Reading a nanobody interface, mutation by mutation

A phenylalanine sits in a loop near the start of the target, offering a binder both an aromatic ring and a backbone to pair with. The target is a helix-turn-helix domain-containing protein from Actinomycetota, and the binder is a 126-residue nanobody. Every structure and binding effect described here is computed rather than measured.

Target sequence: MPARFVSIADVAETLSISSRQAYGLVTSGELPAIKVGKSWRIELTELEAYIQRQYADSQARVAAGDFGDEDER

Starting nanobody: QVQLQESGGGLVQAGGSLRLSCAASGNISSIVLTGWYRQAPGKERELVASIFSSGSTYYADSVKGRFTISRDNAKNTVYLQMNSLKPEDTAVYYCAALVARPSGDSDYTFRLKRYWGQGTQVTVSS

In silico complex, binder last:
């Protein structure tokens, strides 16, 4: 299967966090990604692994957490 | 475009069982994660269980050991088997799918979109 990449905006929407928070996950290395020119690319397998790690760490602290997917205002 | 249809909800006595079904249609090969959420009156929607395209599963602590999520790829259907039901499980249950669609930038770039079903009511009486 060829690799599938998404943007920081997609990460932010998926995790229900701000774009700034998603950018921080990428630049800190918590969410492995590659930079192509000025754009970050996150492989879907890495996003899946990140989500699985957050579920596994639910008893501790998780980066995604306080907002529901549908709650905006 | 992905459409999700939930079924299998209903009224059941405490201790009983139900199996919810989420049938997916449309561009289903692009689904990367399917989950069950629930929303009780006056409460926020919460994730109950999810299954990745890889087969990995997640369960909320409140349902571990009682609920099982599974997938039948031939029918494009995700199931939630709910056993040992309690009155606090009463809620509208929603199926949601996270879909990766080509973005058009290259053969390797995608956009993620979440699709929701209409919900199915589960009521657990004492």
């Amino acid at each position: 299967m060829p690799a599938r990449f998404v943007s920081i905006a997609d990460v932010a929407e998926t995790l229900s966090i701000s774009s700034r928070q998603a950018y921080g996950l990428v630049t800190s290395g918590e969410l492995p990604a590659i930079k192509v020119g000025k754009s970050w690319r996150i492989e879907l397998t890495e996003l899946e692994a990140y989500i699985q790690r957050q579920y596994a760490d639910s008893q501790a602290r998780v980066a995604a957490g306080d907002f529901g997917d549908e709650d905006e205002r | 475009q992905v459409q999700l249809q939930e079924s299998g909800g209903g009224l059941v006595q405490a201790g009983g069982s139900l199996r919810l079904s989420c049938a997916a249609s449309g561009n289903i090969s692009s689904i990367v994660l399917t989950g069950w959420y629930r929303q009780a009156p006056g409460k926020e929607r919460e994730l109950v269980a999810s299954i990745f395209s890889s087969g990995s599963t997640y369960y909320a602590d409140s349902v571990k050991g009682r609920f099982t999520i599974s997938r039948d790829n031939a029918k494009n259907t995700v199931y939630l088997q709910m056993n040992s039901l309690k009155p606090e499980d009463t809620a509208v249950y929603y199926c949601a799918a996270l879909v990766a669609r080509p973005s058009g930038d290259s053969d390797y770039t995608f956009r993620l979109k979440r699709y929701w079903g209409q919900g199915t009511q589960v009521t657990v009486s004492s």

Residues are numbered sequentially along each chain, not by an antibody scheme. In the starting design, our first running best, the binder's CDR3 loop lies along target Phe5, while CDR2 meets the helix carrying target Glu48 and Tyr55.

A quick check on S56T with R114Q: predicted gain, loss, or wash? A wash, so the running best stays. In CDR2, Ser56 only grazes target Glu48 and Gln52, and in CDR3, Arg114 hydrogen-bonds to the backbone of target Thr14. The variant cannot be placed reliably, so whether glutamine keeps that bond is unknown.

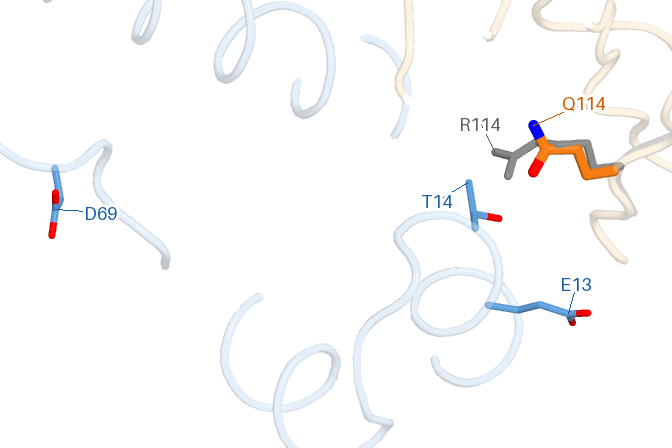
R114Q is shown with the old side chain in gray, the new one in orange, and target Glu13, Thr14 and Asp69 in blue. The close-ups each come from a single predicted structure, whose polar contacts are dashed; the text follows the consensus of the predictions, so the two can differ.

Does F52G with Y58K sacrifice binding strength? Yes, predicted strength falls. In CDR2, Phe52 rests against target Glu48, Ile51, Gln52 and Tyr55, and binder Tyr58 also leans on Tyr55. The variant's pose is uncertain, but removing both rings probably uncovers this helix.

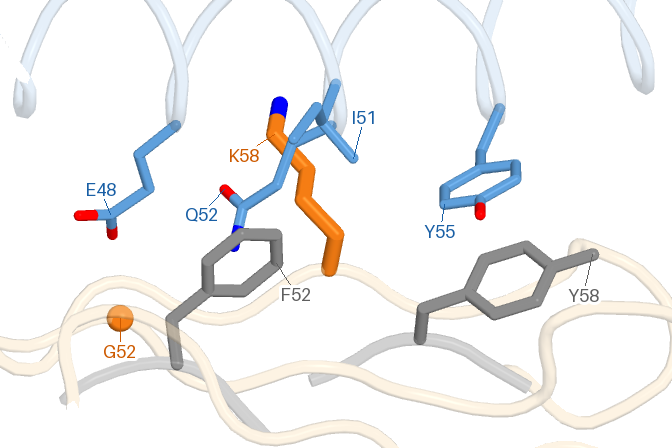
F52G and Y58K appear beside target Glu48, Ile51, Gln52 and Tyr55.

Is F110Q likely to strengthen binding? No, it is predicted to weaken it. Phe110 in CDR3 lies against target Arg4 and forms a backbone hydrogen bond with target Phe5. No dependable pose emerges, but glutamine could make the same backbone bond, so the missing ring is the likelier cause.

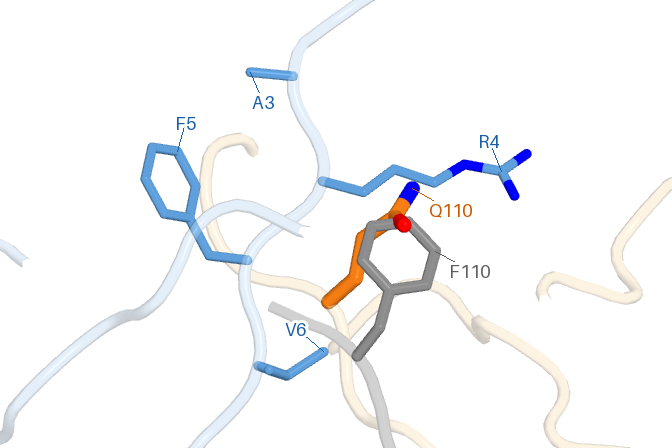
F110Q is drawn with target Ala3, Arg4, Phe5 and Val6.

Should the L112Y variant bind worse than the running best? Yes, it is expected to. Leu112 in CDR3 nestles among target Val6, Asp10 and Leu44, with a backbone hydrogen bond to Asp10. Tyrosine may be too bulky for this spot, though its placement is unresolved.

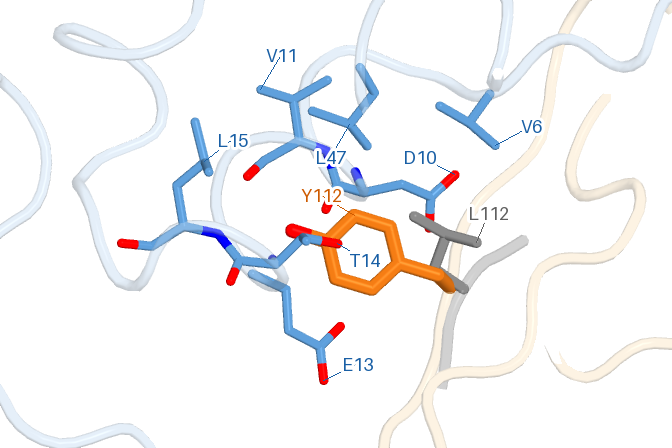
L112Y is laid onto the earlier design's pose, near target Val6, Asp10, Thr14 and Leu47.

If we make L98I and F110Y, do we lose affinity? No, predicted affinity is about the same, and the running best is unchanged. In CDR3, Ile98 presses on target Thr14, which Leu98 only brushes. Binder Tyr110 keeps the contacts with target Arg4 and Phe5, suggesting that either ring serves.

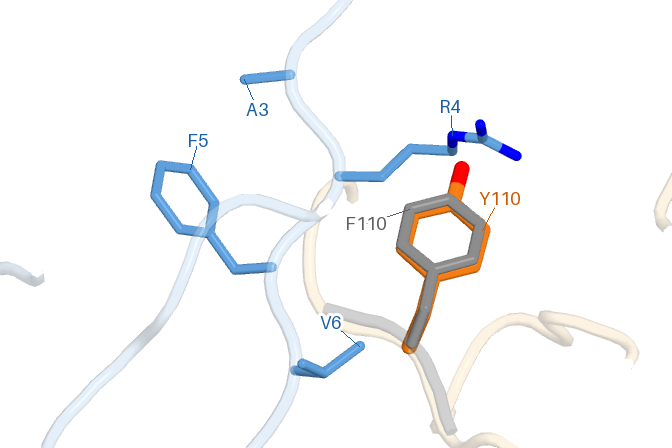
F110Y is shown alongside target Ala3, Arg4, Phe5 and Val6.

What is the prediction for F110L with L112D: gain, loss, or wash? A loss. The binder gives up its ring against target Arg4 and trades the leucine beside target Val6, Asp10 and Leu44 for an acid. Repulsion from Asp10 is plausible, but the pose is unclear and either mutation could contribute.

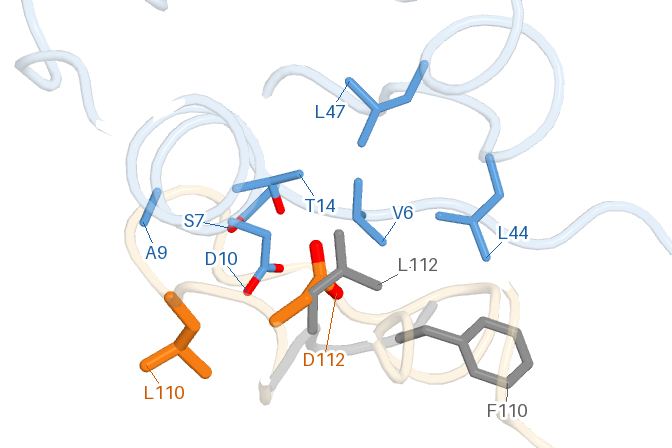
L112D and F110L are laid onto the earlier design's pose, near target Val6, Asp10 and Leu44.

Does T109F sacrifice binding strength? No, predicted strength improves, and this becomes the running best. Thr109 in CDR3 contacts target Arg41, whereas Phe109 reaches both Arg41 and target Phe5. The larger side chain probably helps because a flat ring can lie against an arginine and another aromatic ring at once.

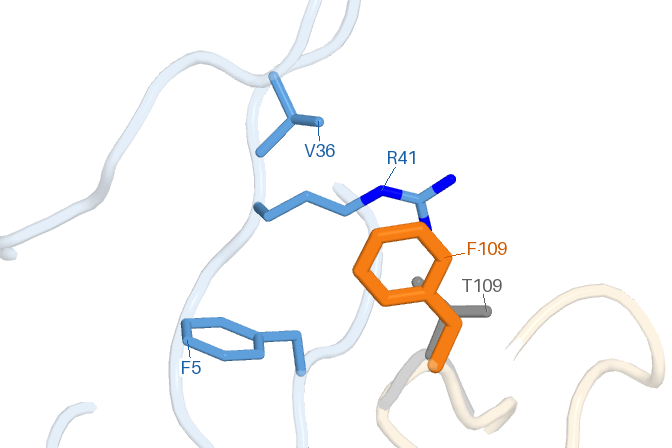
T109F appears with target Phe5, Val36 and Arg41.

Is Y108R with R114P likely to strengthen binding? No, predicted binding is far weaker. Tyr108 in CDR3 touches target Pro2 and pairs with the backbone of target Phe5, while binder Arg114 bonds to target Thr14. Proline cannot donate that bond and may distort the loop, and arginine replaces a packing ring with a flexible charge. Without a trustworthy pose, both explanations are guesses.

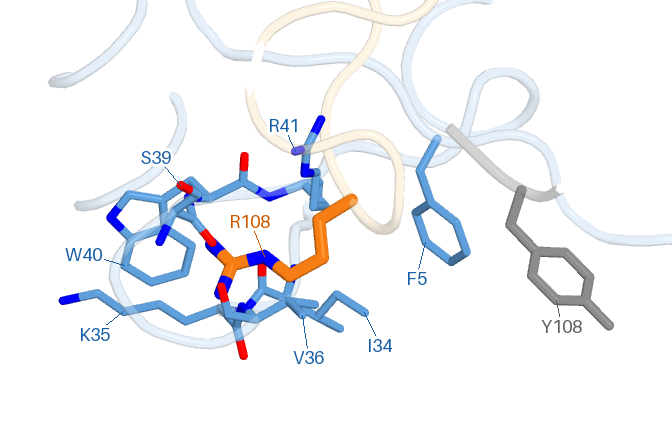
Y108R is laid onto the earlier design's pose, near target Phe5, Val36 and Arg41.

Should a binder carrying Y108H and R114Y bind worse than the running best? Yes, it is computed to be worse. Histidine offers a smaller, more polar ring to target Pro2, and tyrosine may not reproduce arginine's bond to target Thr14. The new contacts are unknown, and neither mutation can be blamed alone.

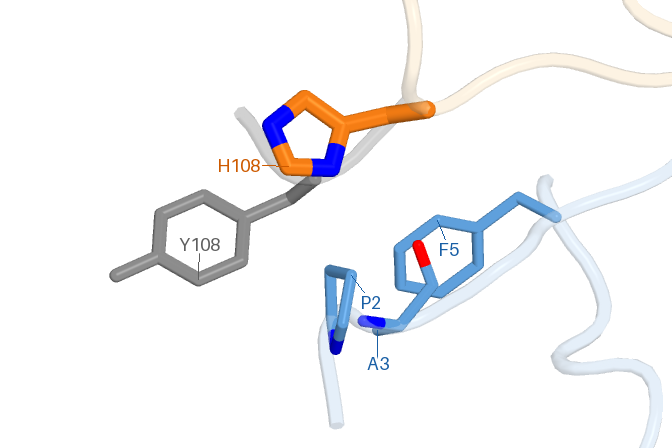
Y108H is drawn beside target Pro2, Ala3 and Phe5.

If we make L112Y now that the binder carries Phe109, do we lose affinity? Yes, predicted affinity falls sharply. Leu112 still fits against target Val6, Asp10 and Leu44, and the tyrosine variant again has no clear pose. Better packing nearby apparently cannot offset a poor fit here.

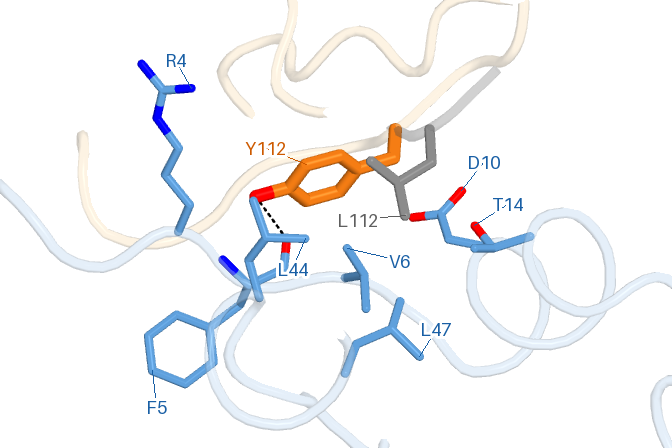
L112Y is shown among target Val6, Asp10, Thr14 and Leu44.

A quick check on V32F with F110Y: gain, loss, or wash? A large predicted gain, and both mutations enter the running best. Val32 in CDR1 hardly reaches target Arg4, Leu44 and Glu48, but Phe32 settles onto target Leu44, Leu47 and Glu48. Binder Tyr110 retains the old contacts, and binder Ser30 gains a hydrogen bond to target Arg4. Covering the greasy leucines is the likelier explanation, since F110Y changes little when paired with L98I, though V32F is not tested alone.

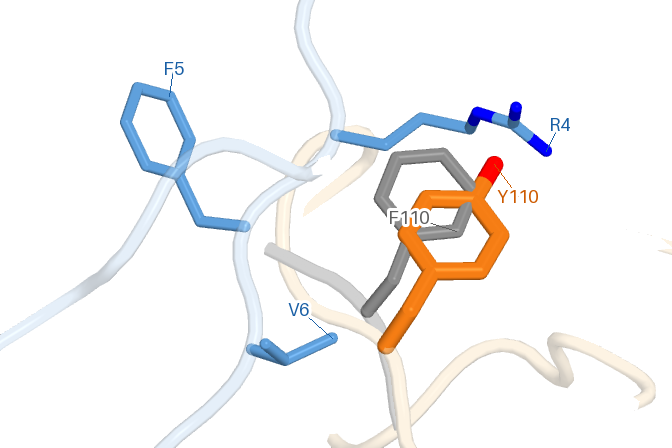
F110Y appears next to target Arg4, Phe5 and Val6.

Does Y108F with Y110P sacrifice binding strength? Yes, a great deal of predicted strength is lost. Binder Phe108 keeps its packing and backbone bond with target Phe5 and adds target Ala3. Binder Pro110 still touches target Arg4, but its backbone bond to Phe5 is gone. Proline has no amide hydrogen to donate, which probably explains the drop, despite a new backbone hydrogen bond between binder Arg114 and target Glu13.

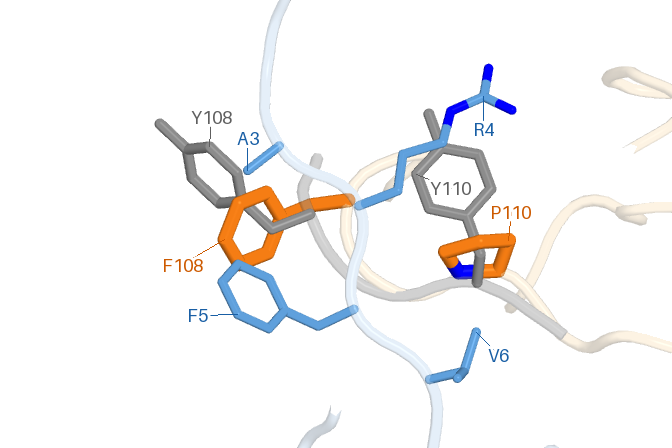
Y108F and Y110P are drawn along target Ala3, Arg4, Phe5 and Val6.

Is S56N with L112H likely to strengthen binding? No, it is predicted to weaken it greatly. In the running best, Ser56 hydrogen-bonds to target Glu48, and Leu112 sits against target Val6 and Leu44. Asparagine may overshoot that bond, and a polar ring may suit leucine's site poorly, but the variant's pose is too uncertain to tell.

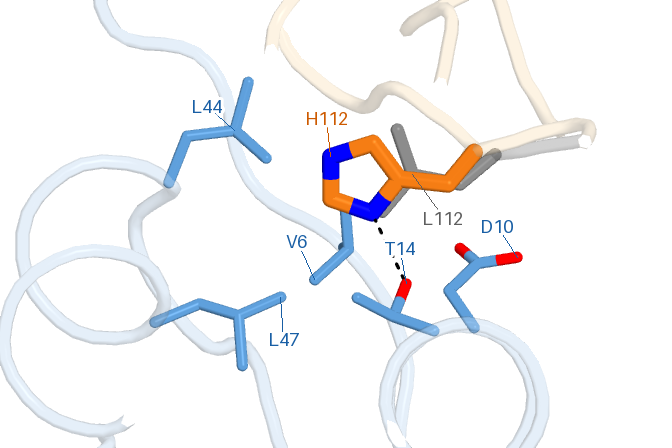
L112H is shown with target Val6, Asp10, Thr14, Leu44 and Leu47.

Should the variant with F109S and L112I bind worse than the running best? Yes, it is expected to be far worse. Binder Ser109 only skims target Phe5 and Arg41, which the ring covers. Binder Ile112 contacts target Val6 and Asp10 but loses Leu44. The pose also shifts, separating binder Phe32 from target Leu47 and Glu48 and breaking the bond from binder Ser30 to target Arg4. Either mutation could start that slide.

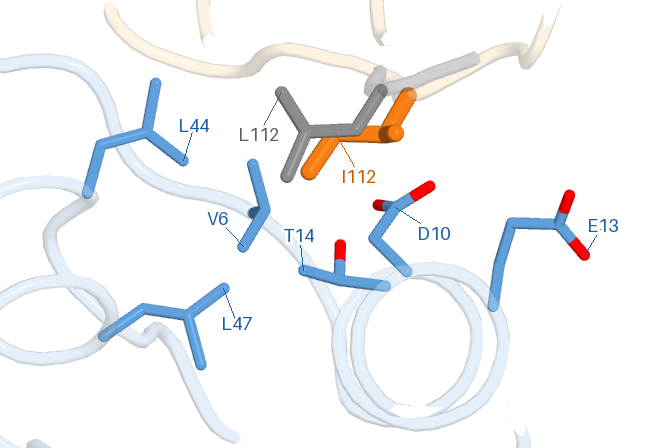
L112I appears among target Val6, Asp10, Leu44 and Leu47.

If we make Y58T and D107E, do we lose affinity? No, we gain predicted affinity, and both are carried forward. Binder Thr58 still meets target Tyr55, and CDR3 position 107 has no lasting target contact before or after. Framework Lys64 now reaches target Gln59. Meanwhile, the hydrogen bonds from binder Ser30 to target Arg4 and from binder Ser50 to target Tyr55 disappear, as does the contact of binder Phe52 with target Gln52. These exchanges do not readily explain the gain.

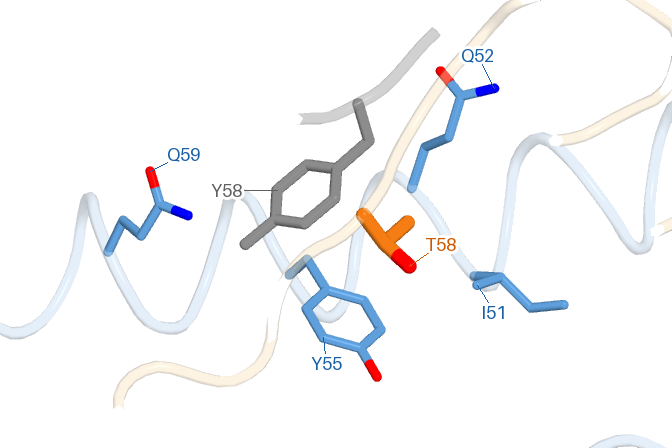
Y58T is drawn against target Ile51, Gln52, Tyr55 and Gln59.

Is L112K a predicted gain, loss, or wash? A large loss. Lysine might seem a natural partner for target Asp10, but binder Leu112 also covers target Val6 and Leu44. No reliable pose results, and burying a charge beside those hydrocarbon side chains probably costs more than a salt bridge could return.

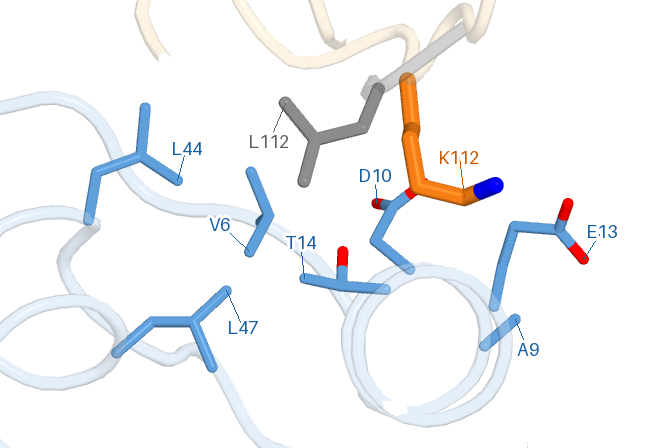
L112K is laid onto the earlier design's pose, near target Val6, Asp10, Glu13 and Leu44.

Does T58I with Y59L sacrifice binding strength? No, predicted strength is roughly preserved, and the running best stands. Binder Ile58 keeps target Tyr55 and adds Gln52, to no evident benefit. Its CDR2 neighbour stays peripheral, with Tyr59 grazing target Tyr55 and Leu59 grazing target Gln59.

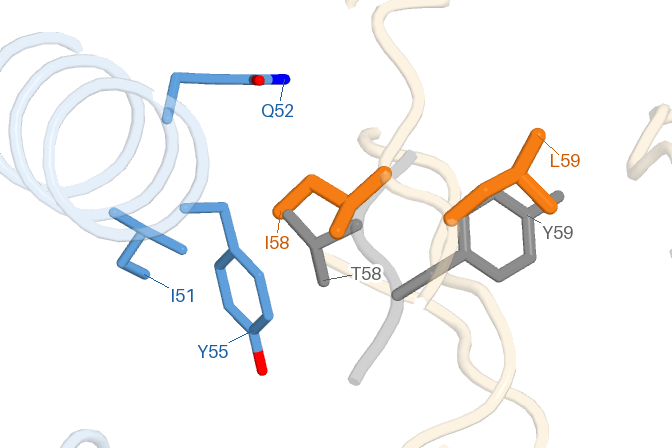
T58I and Y59L are shown near target Ile51, Gln52 and Tyr55.

Is F52R with T58Y likely to strengthen binding? No, modelled binding is far weaker. Binder Phe52 lies on target Glu48 and Ile51, and binder Thr58 on target Tyr55. Earlier designs accommodate Tyr58, so suspicion falls mainly on arginine, which could pair with Glu48 but would cover Ile51 poorly. The pose is unresolved, however, and restoring tyrosine may also cost something.

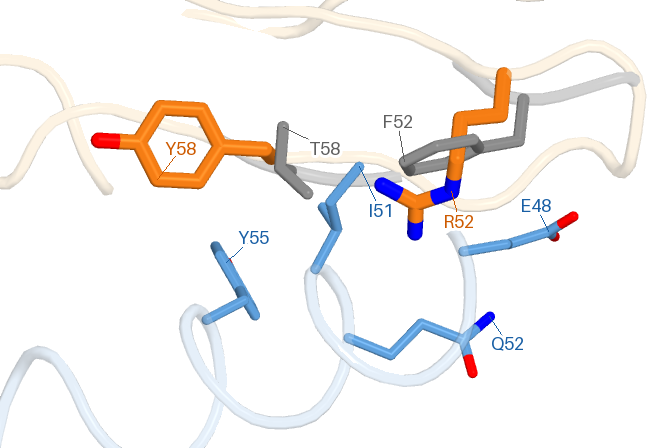
F52R and T58Y appear with target Glu48, Ile51, Gln52 and Tyr55.

The best design overall carries V32F, Y58T, D107E, T109F and F110Y. It is predicted to bind far better than the start, with moderate confidence in the modelled interface.

Final nanobody: QVQLQESGGGLVQAGGSLRLSCAASGNISSIFLTGWYRQAPGKERELVASIFSSGSTTYADSVKGRFTISRDNAKNTVYLQMNSLKPEDTAVYYCAALVARPSGDSEYFYRLKRYWGQGTQVTVSS

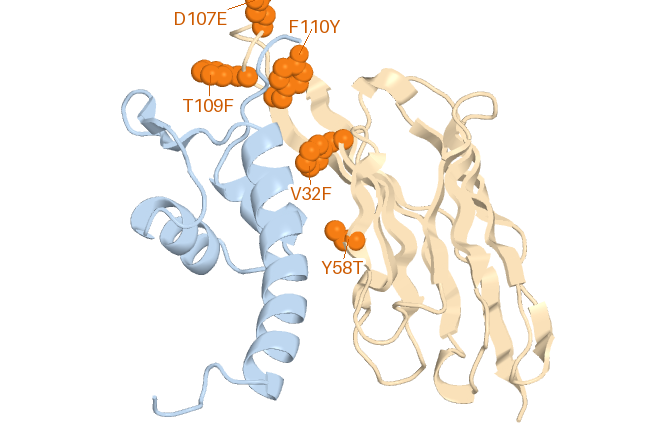
The whole final complex shows the target in pale blue and the binder in pale orange, with side chains that differ from the start as orange spheres.

For this target, the predictions favor a CDR3 whose backbone pairs with target Phe5 at binder positions 108 and 110, with aromatic side chains along that stretch. Tyr108 meets target Pro2, Phe109 covers target Phe5, Val36 and Arg41, and tyrosine or phenylalanine at 110 lies on target Arg4. They also favor leucine at 112, against target Val6, Asp10 and Leu44. Along the target's Leu44-to-Gln59 helix, the best design places phenylalanines at 32 and 52 and serines at 54 and 56 that bond to target Glu48, while position 58 accepts threonine or isoleucine.

The predictions argue against bulky or charged replacements for binder Leu112 and against losing the ring at 110. On the less direct evidence of paired mutations, they also discourage proline in the backbone-paired stretch and stripping the rings from binder positions 52, 108 and 109.